# Antibody contacts on a lipoyl-binding domain-containing protein

The target, a lipoyl-binding domain-containing protein (possibly a single domain of it): MEIRLKIPKTSISSESCKLIEWYVNVGEKVCLDQPLYLIESEKAAIEVPSPVKGIILSLATIDQYYDVGTEIAVIKTEK

The starting antibody Fv: VH: QVQLQESGAEVMKPGASVKISCKATGYTFTHYPIEWMKQRPGGGLEYIGEIRPWSGNIYYNEKFKGKATFTADTSSNTAYMQLSSLTSEDSAVYYCARLGGGDGYWGQGTTLTVSS VL: DIELTQSPATLSVTPGDSVSLSCRASQSISNHLHWYQQKSHEPPRLLIKYASTLESGIPSRFSGSGSGTDFTLSINSVETEDFGMYFCGQKYGQPATFGGGTKLEIK

Here is the predicted structure of the unmutated complex.
């Protein structure tokens, strides 16, 4: 099963954020709650953890602004 | 609080090997890479590479391929760097660090002296 | 490899002076430039991350600016505890690299 990760809403007023860094690579196995990436919203940096255990299939390019709800990663789960 | 505790200073003869440890506490070891740096007398820092404890994936700077070998033990939350075929050029302070995501957690440094 | 060139090599100042330290990258690294302070026999201490973001616990007299290839660390009204070595570093490209450092010393 493929889980598609999207840019989260970090505050009531947030519309987009900058994707700063991926802590993981395509092809790596990740665990539930393992930090995956860093985003910068307004003046805060936020680590976003994995919602699932699985294998990273794709990752969006860093140093770009993405609107809330934009797909940035795909994880293949064991089911 | 995040802490990285390195093994103690080493005095070695040319041609030997040494293994430096880096024990992590205060965070989940398998969530972040561990980076290794070399600092020679005179202050220049060189990046040796990194290990990702959750996958075992390693990056070596080309300058240190064949010199450095990384391992990690997730049961003891400890990263290791082995340096082989030691020469006087390997005399330096070696740091482990957690630098991902703009972090700045450094071990206290391990001084290696290689002398005949 | 991305080279980081720091200047000047040494700054001699009196406490209360304001100073700027330069770091130049051989190619664009966006804002992925970090500044460290290192005192004798100690590991580096992170001051500024991502060019301009002050690390928690660092005094507000420190600030950073720049993007692309040119970066500046500024210290407003240098204090006696600020003397030591300053390095810039980047992890934008592999391998990570560091500048040669600037020594801030008392005049």
């Amino acid at each position: 099963m493929e889980i598609r990760l999207k840019i989260p809403k970090t505050s009531i007023s947030s519309e987009s954020c900058k994707l700063i860094e991926w802590y993981v690579n395509v092809g790596e196995k990740v665990c539930l709650d393992q930090p995956l990436y860093l985003i910068e919203s307004e003046k805060a940096a936020i680590e976003v953890p994995s919602p699932v255990k699985g294998i990273i299939l794709s990752l969006a390019t860093i140093d770009q602004y993405y609107d809330v709800g934009t797909e940035i990663a795909v994880i293949k789960t064991e089911k | 609080q995040v802490q990285l505790q390195e093994s103690g200073a080493e005095v070695m003869k040319p041609g030997a090997s040494v293994k430096i440890s880096c024990k992590a506490t205060g965070y989940t070891f398998t969530h972040y890479p561990i980076e290794w740096m070399k600092q020679r007398p005179g202050g220049g820092l060189e990046y040796i590479g990194e290990i990702r404890p959750w996958s075992g994936n390693i990056y070596y700077n080309e300058k240190f391929k064949g010199k450095a070998t990384f391992t990690a033990d997730t049961s003891s939350n400890t990263a290791y760097m082995q340096l082989s075929s030691l020469t006087s050029e390997d005399s330096a302070v070696y740091y482990c660090a957690r630098l991902g995501g703009g972090d700045g957690y450094w071990g206290q440094g391990t001084t290696l002296t290689v002398s005949s | 490899d991305i080279e980081l060139t720091q200047s000047p090599a040494t700054l001699s100042v009196t406490p209360g002076d304001s100073v700027s330290l330069s770091c130049r990258a051989s190619q664009s690294i966006s804002n992925h430039l970090h500044w460290y302070q290192q005192k004798s026999h100690e590991p580096p201490r992170l001051l500024i991350k991502y060019a301009s973001t002050l690390e928690s616990g660092i005094p507000s007299r420190f600030s950073g600016s720049g993007s692309g290839t040119d970066f500046t660390l500024s210290i407003n009204s240098v204090e006696t505890e600020d003397f030591g070595m300053y390095f810039c570093g980047q992890k934008y490209g592999q391998p990570a690299t560091f500048g040669g450092g600037t020594k801030l010393e008392i005049k």

Binder residues carry H: or L: for the heavy or light chain, and target residues have no prefix. Numbering is sequential along each chain rather than by an antibody scheme.

The site spanned target strands and loops, mixing the carboxylates of Glu21, Glu28, Glu47 and Asp63 with the nonpolar surfaces of Ile20, Tyr23, Val30, Cys31, Pro35, Leu38 and Ile62. Initially, the heavy chain lay over Glu28, Gln34, Pro35 and Glu47, the light chain covered Ile20, Leu38 and Asp63, and both reached Glu21.

All structures and binding outcomes here are computed predictions, with no measurements behind them. Each variant was compared with the template, meaning the best design up to that point.

## The loops facing Glu28, Glu21 and Asp63

With H:p.Trp54Lys in CDR-H2, the target was predicted to be engaged less well than by the template. The tryptophan had hydrogen-bonded to Glu28 and rested against both Glu28 and Gln34, whereas the lysine variant could not be placed reliably. A positive charge near Glu28 was apparently no substitute for the ring.

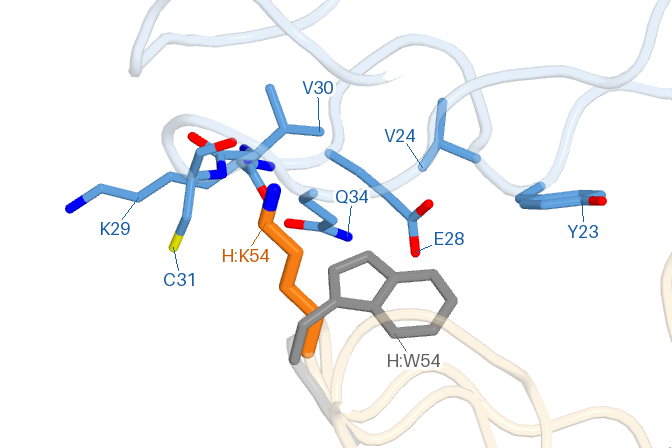
H:p.Trp54Lys laid onto the earlier design's pose near Glu28 and Gln34, with the old side chain gray, the new one orange and target residues blue. Each close-up shows one of several predicted models, with close polar atoms joined by dashes; only those that persist from model to model count as bonds in the text.

With H:p.Gly101Arg in CDR-H3, the binder's modelled hold loosened. The glycine backbone had hydrogen-bonded to Glu21, and no dependable pose emerged with arginine. Despite the nearby acids, this position may have needed glycine's small size or backbone freedom.

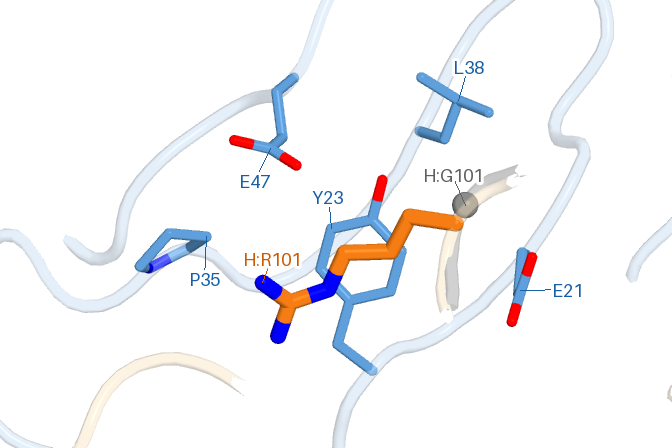
H:p.Gly101Arg beside Glu21, Tyr23 and Glu47.

L:p.Asn31Ser, in CDR-L1, amounted to a predicted upgrade to binding. The asparagine had only grazed Lys18 and Asp63, and serine made no persistent target contact, so the contacts did not explain the gain. This variant became the template.

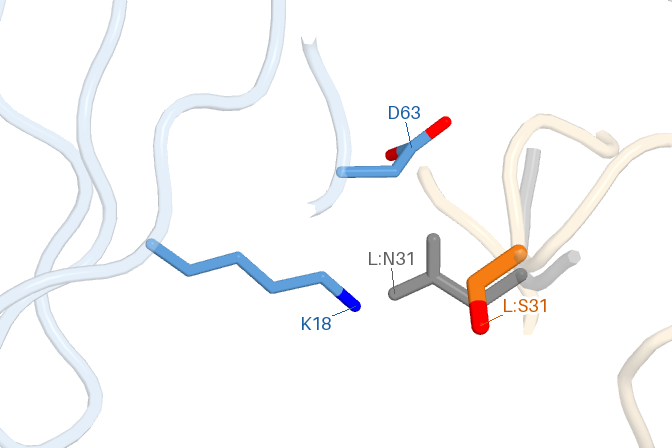
L:p.Asn31Ser with Lys18 and Asp63.

## The heavy chain around Tyr23 and Cys31

Against the target, the CDR-H1 variant H:p.Tyr32Phe was predicted to perform far worse than the template. In that template, the tyrosine lay against Tyr23 and Glu47 and hydrogen-bonded to the latter. Removing just its hydroxyl left no trustworthy pose, suggesting that a wholly nonpolar ring was a poor neighbour for this carboxylate.

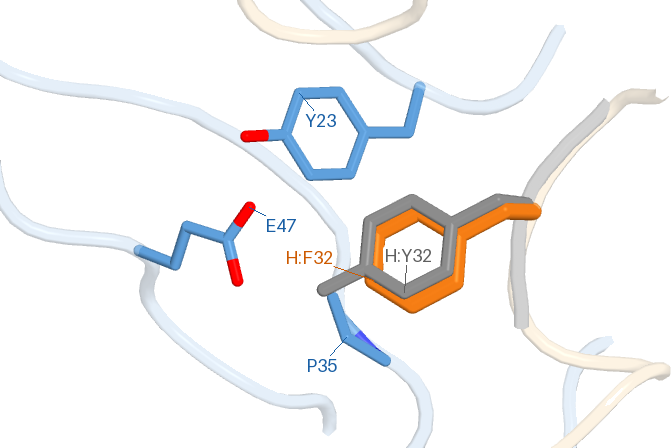
H:p.Tyr32Phe among Tyr23, Pro35 and Glu47.

Computed binding by the H:p.Trp54Phe variant surpassed that of the template. Tryptophan had by then been resting on Val24, Glu28 and Gln34, while phenylalanine settled on Lys29, Val30 and Cys31. Elsewhere, H:His31 gained contact with Asp33, and H:Arg52 packed against Glu28 and hydrogen-bonded to the Tyr23 backbone, although H:Tyr32 lost its packing against Glu47. The smaller ring probably fitted the Val30 and Cys31 patch well and let its neighbours reseat. The substitution was carried forward.

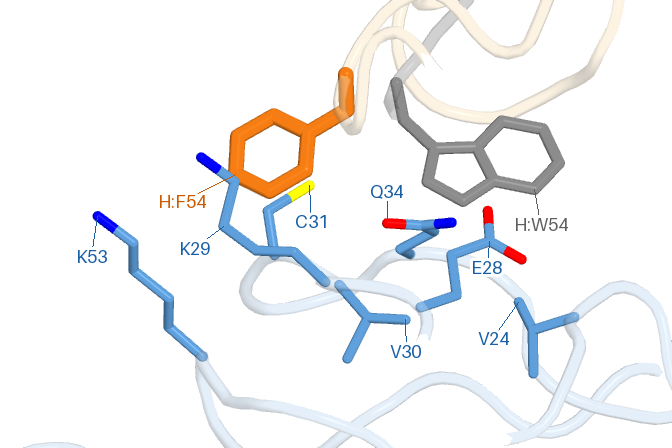
H:p.Trp54Phe with Val24, Glu28, Lys29, Val30, Cys31 and Gln34.

H:p.Gly100Leu, in CDR-H3, was expected to improve binding greatly. Glycine had scarcely reached Glu21, whereas leucine lay against Tyr23. H:Tyr32 also recovered its packing against Glu47, while the backbone hydrogen bond from H:Gly101 to Glu21 disappeared. Covering an aromatic surface with a hydrophobic side chain plausibly outweighed that loss, and the leucine joined the template.

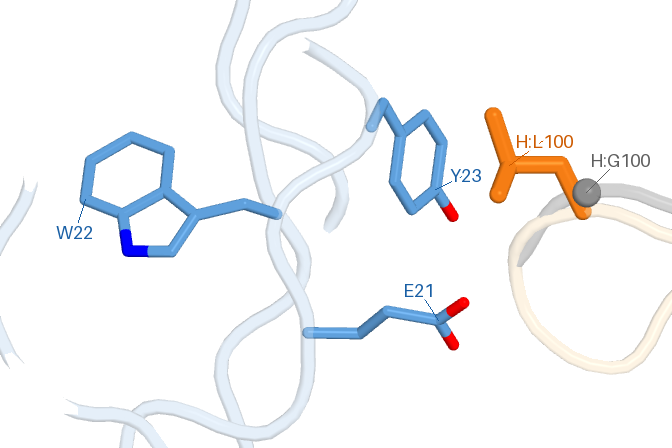
H:p.Gly100Leu next to Glu21, Trp22 and Tyr23.

## Side chains over Ile62, Val30 and Glu47

With L:p.Tyr92His in CDR-L3, the target was engaged about as well as by the template, according to the prediction. Tyrosine had leaned on Ile62, while histidine only brushed Ile62 and Asp63. That packing therefore seemed to contribute little. The template kept its tyrosine.

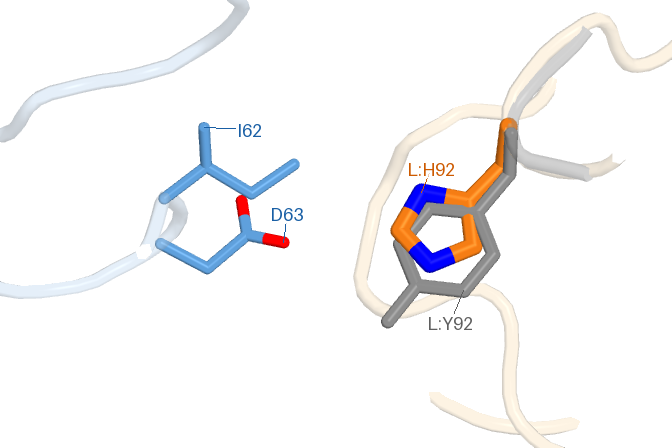
L:p.Tyr92His near Ile62 and Asp63.

With H:p.Phe54Glu, the predicted hold on the target slackened. Of phenylalanine's partners, Lys29, Val30 and Cys31, glutamate retained only Cys31, and H:His31 lost contact with Asp33. No salt bridge to Lys29 appeared, so the substitution probably gave up nonpolar packing without compensation.

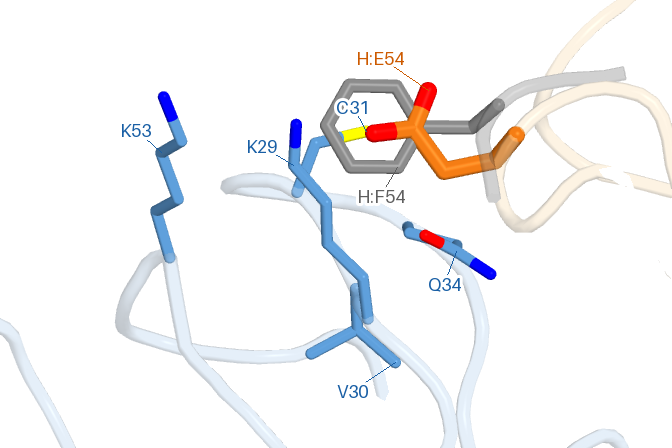
H:p.Phe54Glu beside Lys29, Val30 and Cys31.

H:p.Tyr32Trp was best read as neutral for predicted binding, and it was not adopted. Like tyrosine in this template, tryptophan contacted Tyr23, Pro35 and Glu47, but it lacked the hydrogen bond to Glu47. L:His32 gained packing against Glu21, while H:Ser55 lost its contact with Glu28. The hydrogen bond thus appeared dispensable here, perhaps because the broader indole made up for it in a way phenylalanine could not.

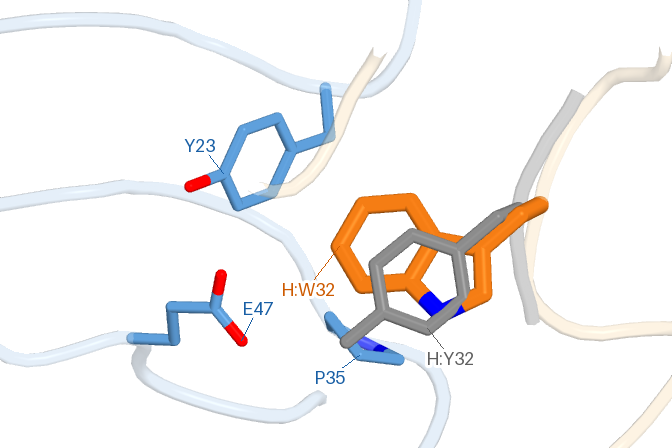
H:p.Tyr32Trp with Tyr23, Pro35 and Glu47.

The H:p.Tyr32Arg variant performed far worse than the template in the modelling. Tyrosine's fit against Tyr23, Pro35 and Glu47 gave way to a complex too uncertain to interpret. Arginine could in principle pair with Glu47, but its flexible, charged chain presumably could not replace an aromatic face.

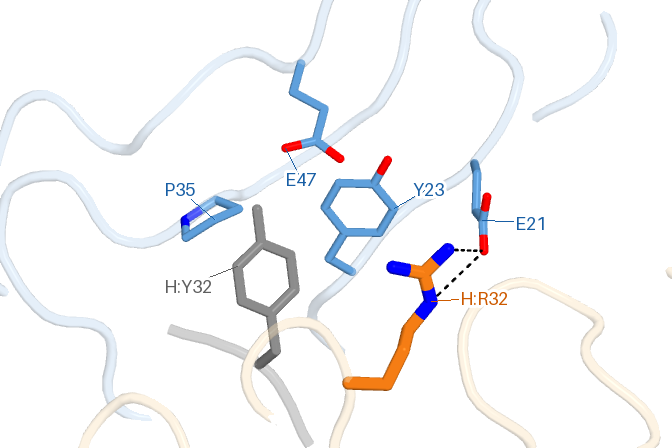
H:p.Tyr32Arg near Glu21, Tyr23, Pro35 and Glu47.

## Polar contacts at Glu28 and Asp63

Predicted binding by the CDR-H2 variant H:p.Arg52Tyr trailed far behind that of the template. Arginine had formed a salt bridge with Glu28 and a hydrogen bond to the Tyr23 backbone, whereas tyrosine merely rested against Glu28. The likely explanation was that a guanidinium group supplies both charge and hydrogen-bond donors, a combination a neutral phenol lacks.

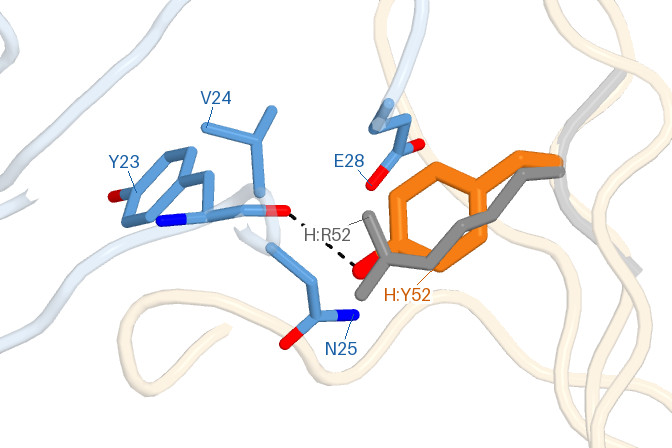
H:p.Arg52Tyr alongside Tyr23, Val24, Asn25 and Glu28.

L:p.His32Asn, in CDR-L1, was expected to weaken binding. Histidine had packed against Ile20 and hydrogen-bonded to both its backbone and Asp63. Asparagine made only a glancing contact with Glu21, and on the other chain H:Tyr32 lost its packing against Tyr23 and Glu47. The smaller amide probably could not span the imidazole's partners, which may have altered how the whole Fv sat.

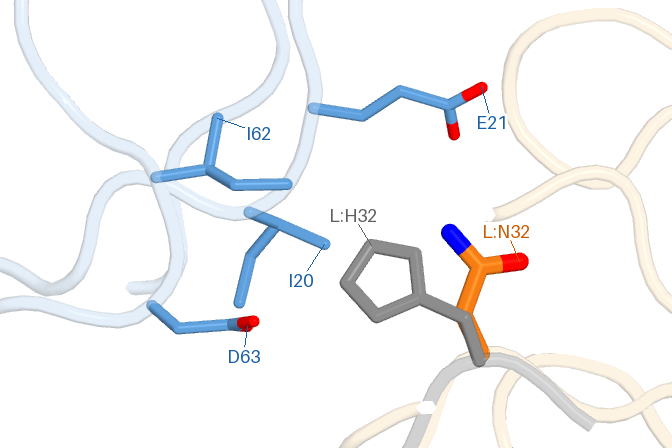
L:p.His32Asn with Ile20, Glu21, Ile62 and Asp63.

## Packing across the heavy and light chain faces

With H:p.Tyr32Ile in place, modelled engagement was far poorer than with the template. Isoleucine kept the Pro35 contact but lost Tyr23 and Glu47, including the hydrogen bond. H:Asp103 was also no longer close to the like-charged Glu47, yet any relief from repulsion did not rescue the variant. A short, branched side chain seemingly lacked the necessary reach.

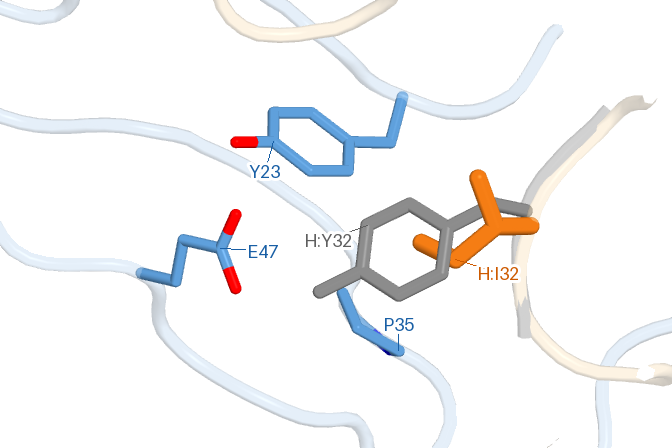
H:p.Tyr32Ile beside Tyr23, Pro35 and Glu47.

With L:p.Tyr92Phe, the computed hold was essentially unchanged. Phenylalanine lay against Ile62 as tyrosine had, implying that the hydroxyl mattered little, consistent with the tolerance of histidine here. The template stayed as it was.

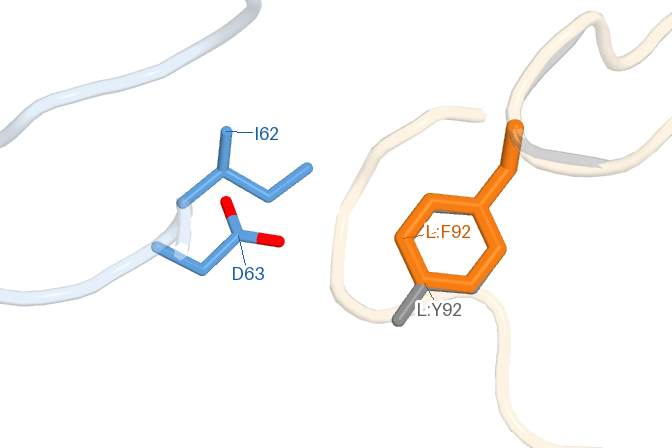
L:p.Tyr92Phe next to Ile62 and Asp63.

H:p.Phe54Leu came out as a downgrade to predicted binding. Leucine preserved the contacts with Val30 and Cys31 but not Lys29, while H:His31 lost Asp33 and H:Ser55 lost Glu28. Hydrophobicity alone seemed insufficient, and the flat phenyl ring may also have helped position nearby residues.

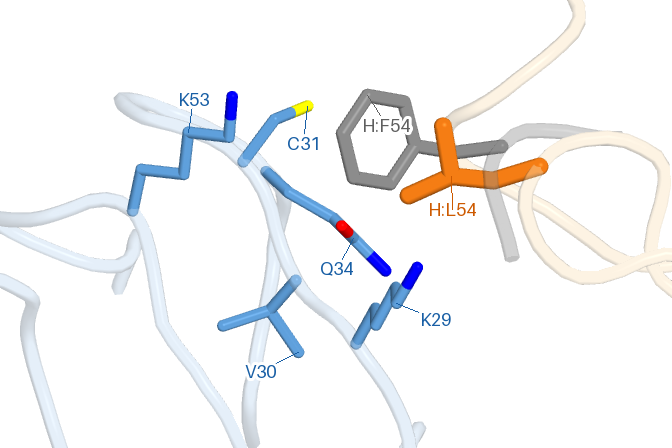
H:p.Phe54Leu with Lys29, Val30 and Cys31.

Against the target, the H:p.Arg52Leu variant was predicted to fare far worse than the template. It yielded no reliable pose, and a leucine side chain could offer neither arginine's salt bridge to Glu28 nor its hydrogen bond to the Tyr23 backbone. Together with the tyrosine variant, this pointed to a need for those polar interactions.

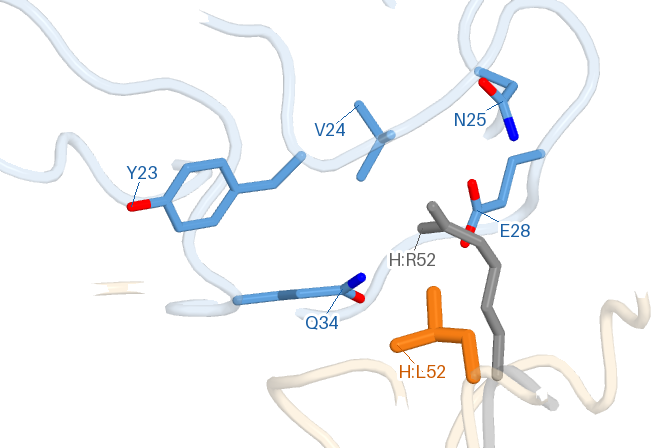
H:p.Arg52Leu laid onto the earlier design's pose near Tyr23, Val24, Asn25 and Glu28.

## The whole interface

The best design overall combined L:p.Asn31Ser, H:p.Trp54Phe and H:p.Gly100Leu. It was predicted to bind far better than the starting Fv, and its interface was modelled with confidence.

Its sequence: VH: QVQLQESGAEVMKPGASVKISCKATGYTFTHYPIEWMKQRPGGGLEYIGEIRPFSGNIYYNEKFKGKATFTADTSSNTAYMQLSSLTSEDSAVYYCARLLGGDGYWGQGTTLTVSS VL: DIELTQSPATLSVTPGDSVSLSCRASQSISSHLHWYQQKSHEPPRLLIKYASTLESGIPSRFSGSGSGTDFTLSINSVETEDFGMYFCGQKYGQPATFGGGTKLEIK

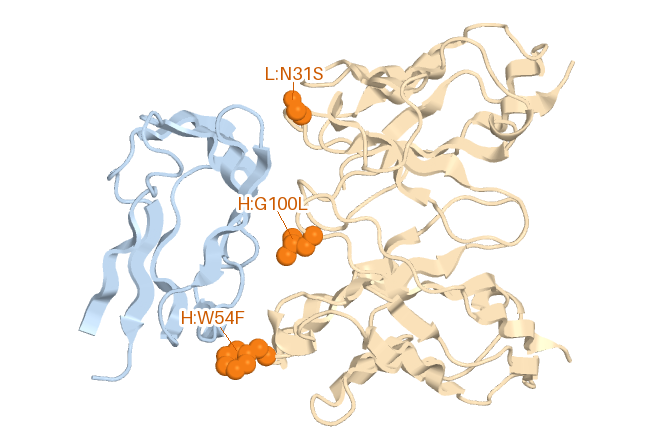
The whole final complex, with the target pale blue, the binder pale orange and the side chains that differ from the start as orange spheres.

On the heavy chain, the predictions favored arginine at H:52 to bridge Glu28 and the Tyr23 backbone, leucine at H:100 to cover Tyr23, and phenylalanine at H:54 against Lys29, Val30 and Cys31. At H:32 they favored a large aromatic with a polar group, either tyrosine or tryptophan, spanning Tyr23, Pro35 and Glu47.

On the light chain, they favored histidine at L:32 between Ile20 and Asp63 and, for unclear reasons, serine at L:31. L:Tyr50 contacted Ile20, Leu38 and Glu21 but was never varied, while L:92 accepted tyrosine, phenylalanine or histidine.

The predictions argued against replacing H:Arg52 with a neutral residue, shrinking L:His32, putting phenylalanine or isoleucine at H:32, or trading H:Phe54 for leucine or glutamate. Despite the site's many acids, they also disfavored the positive charges introduced at H:32, H:54 and H:101. The preferred binder kept its well-placed salt bridge and surrounded it with closely fitting aromatic and hydrophobic side chains.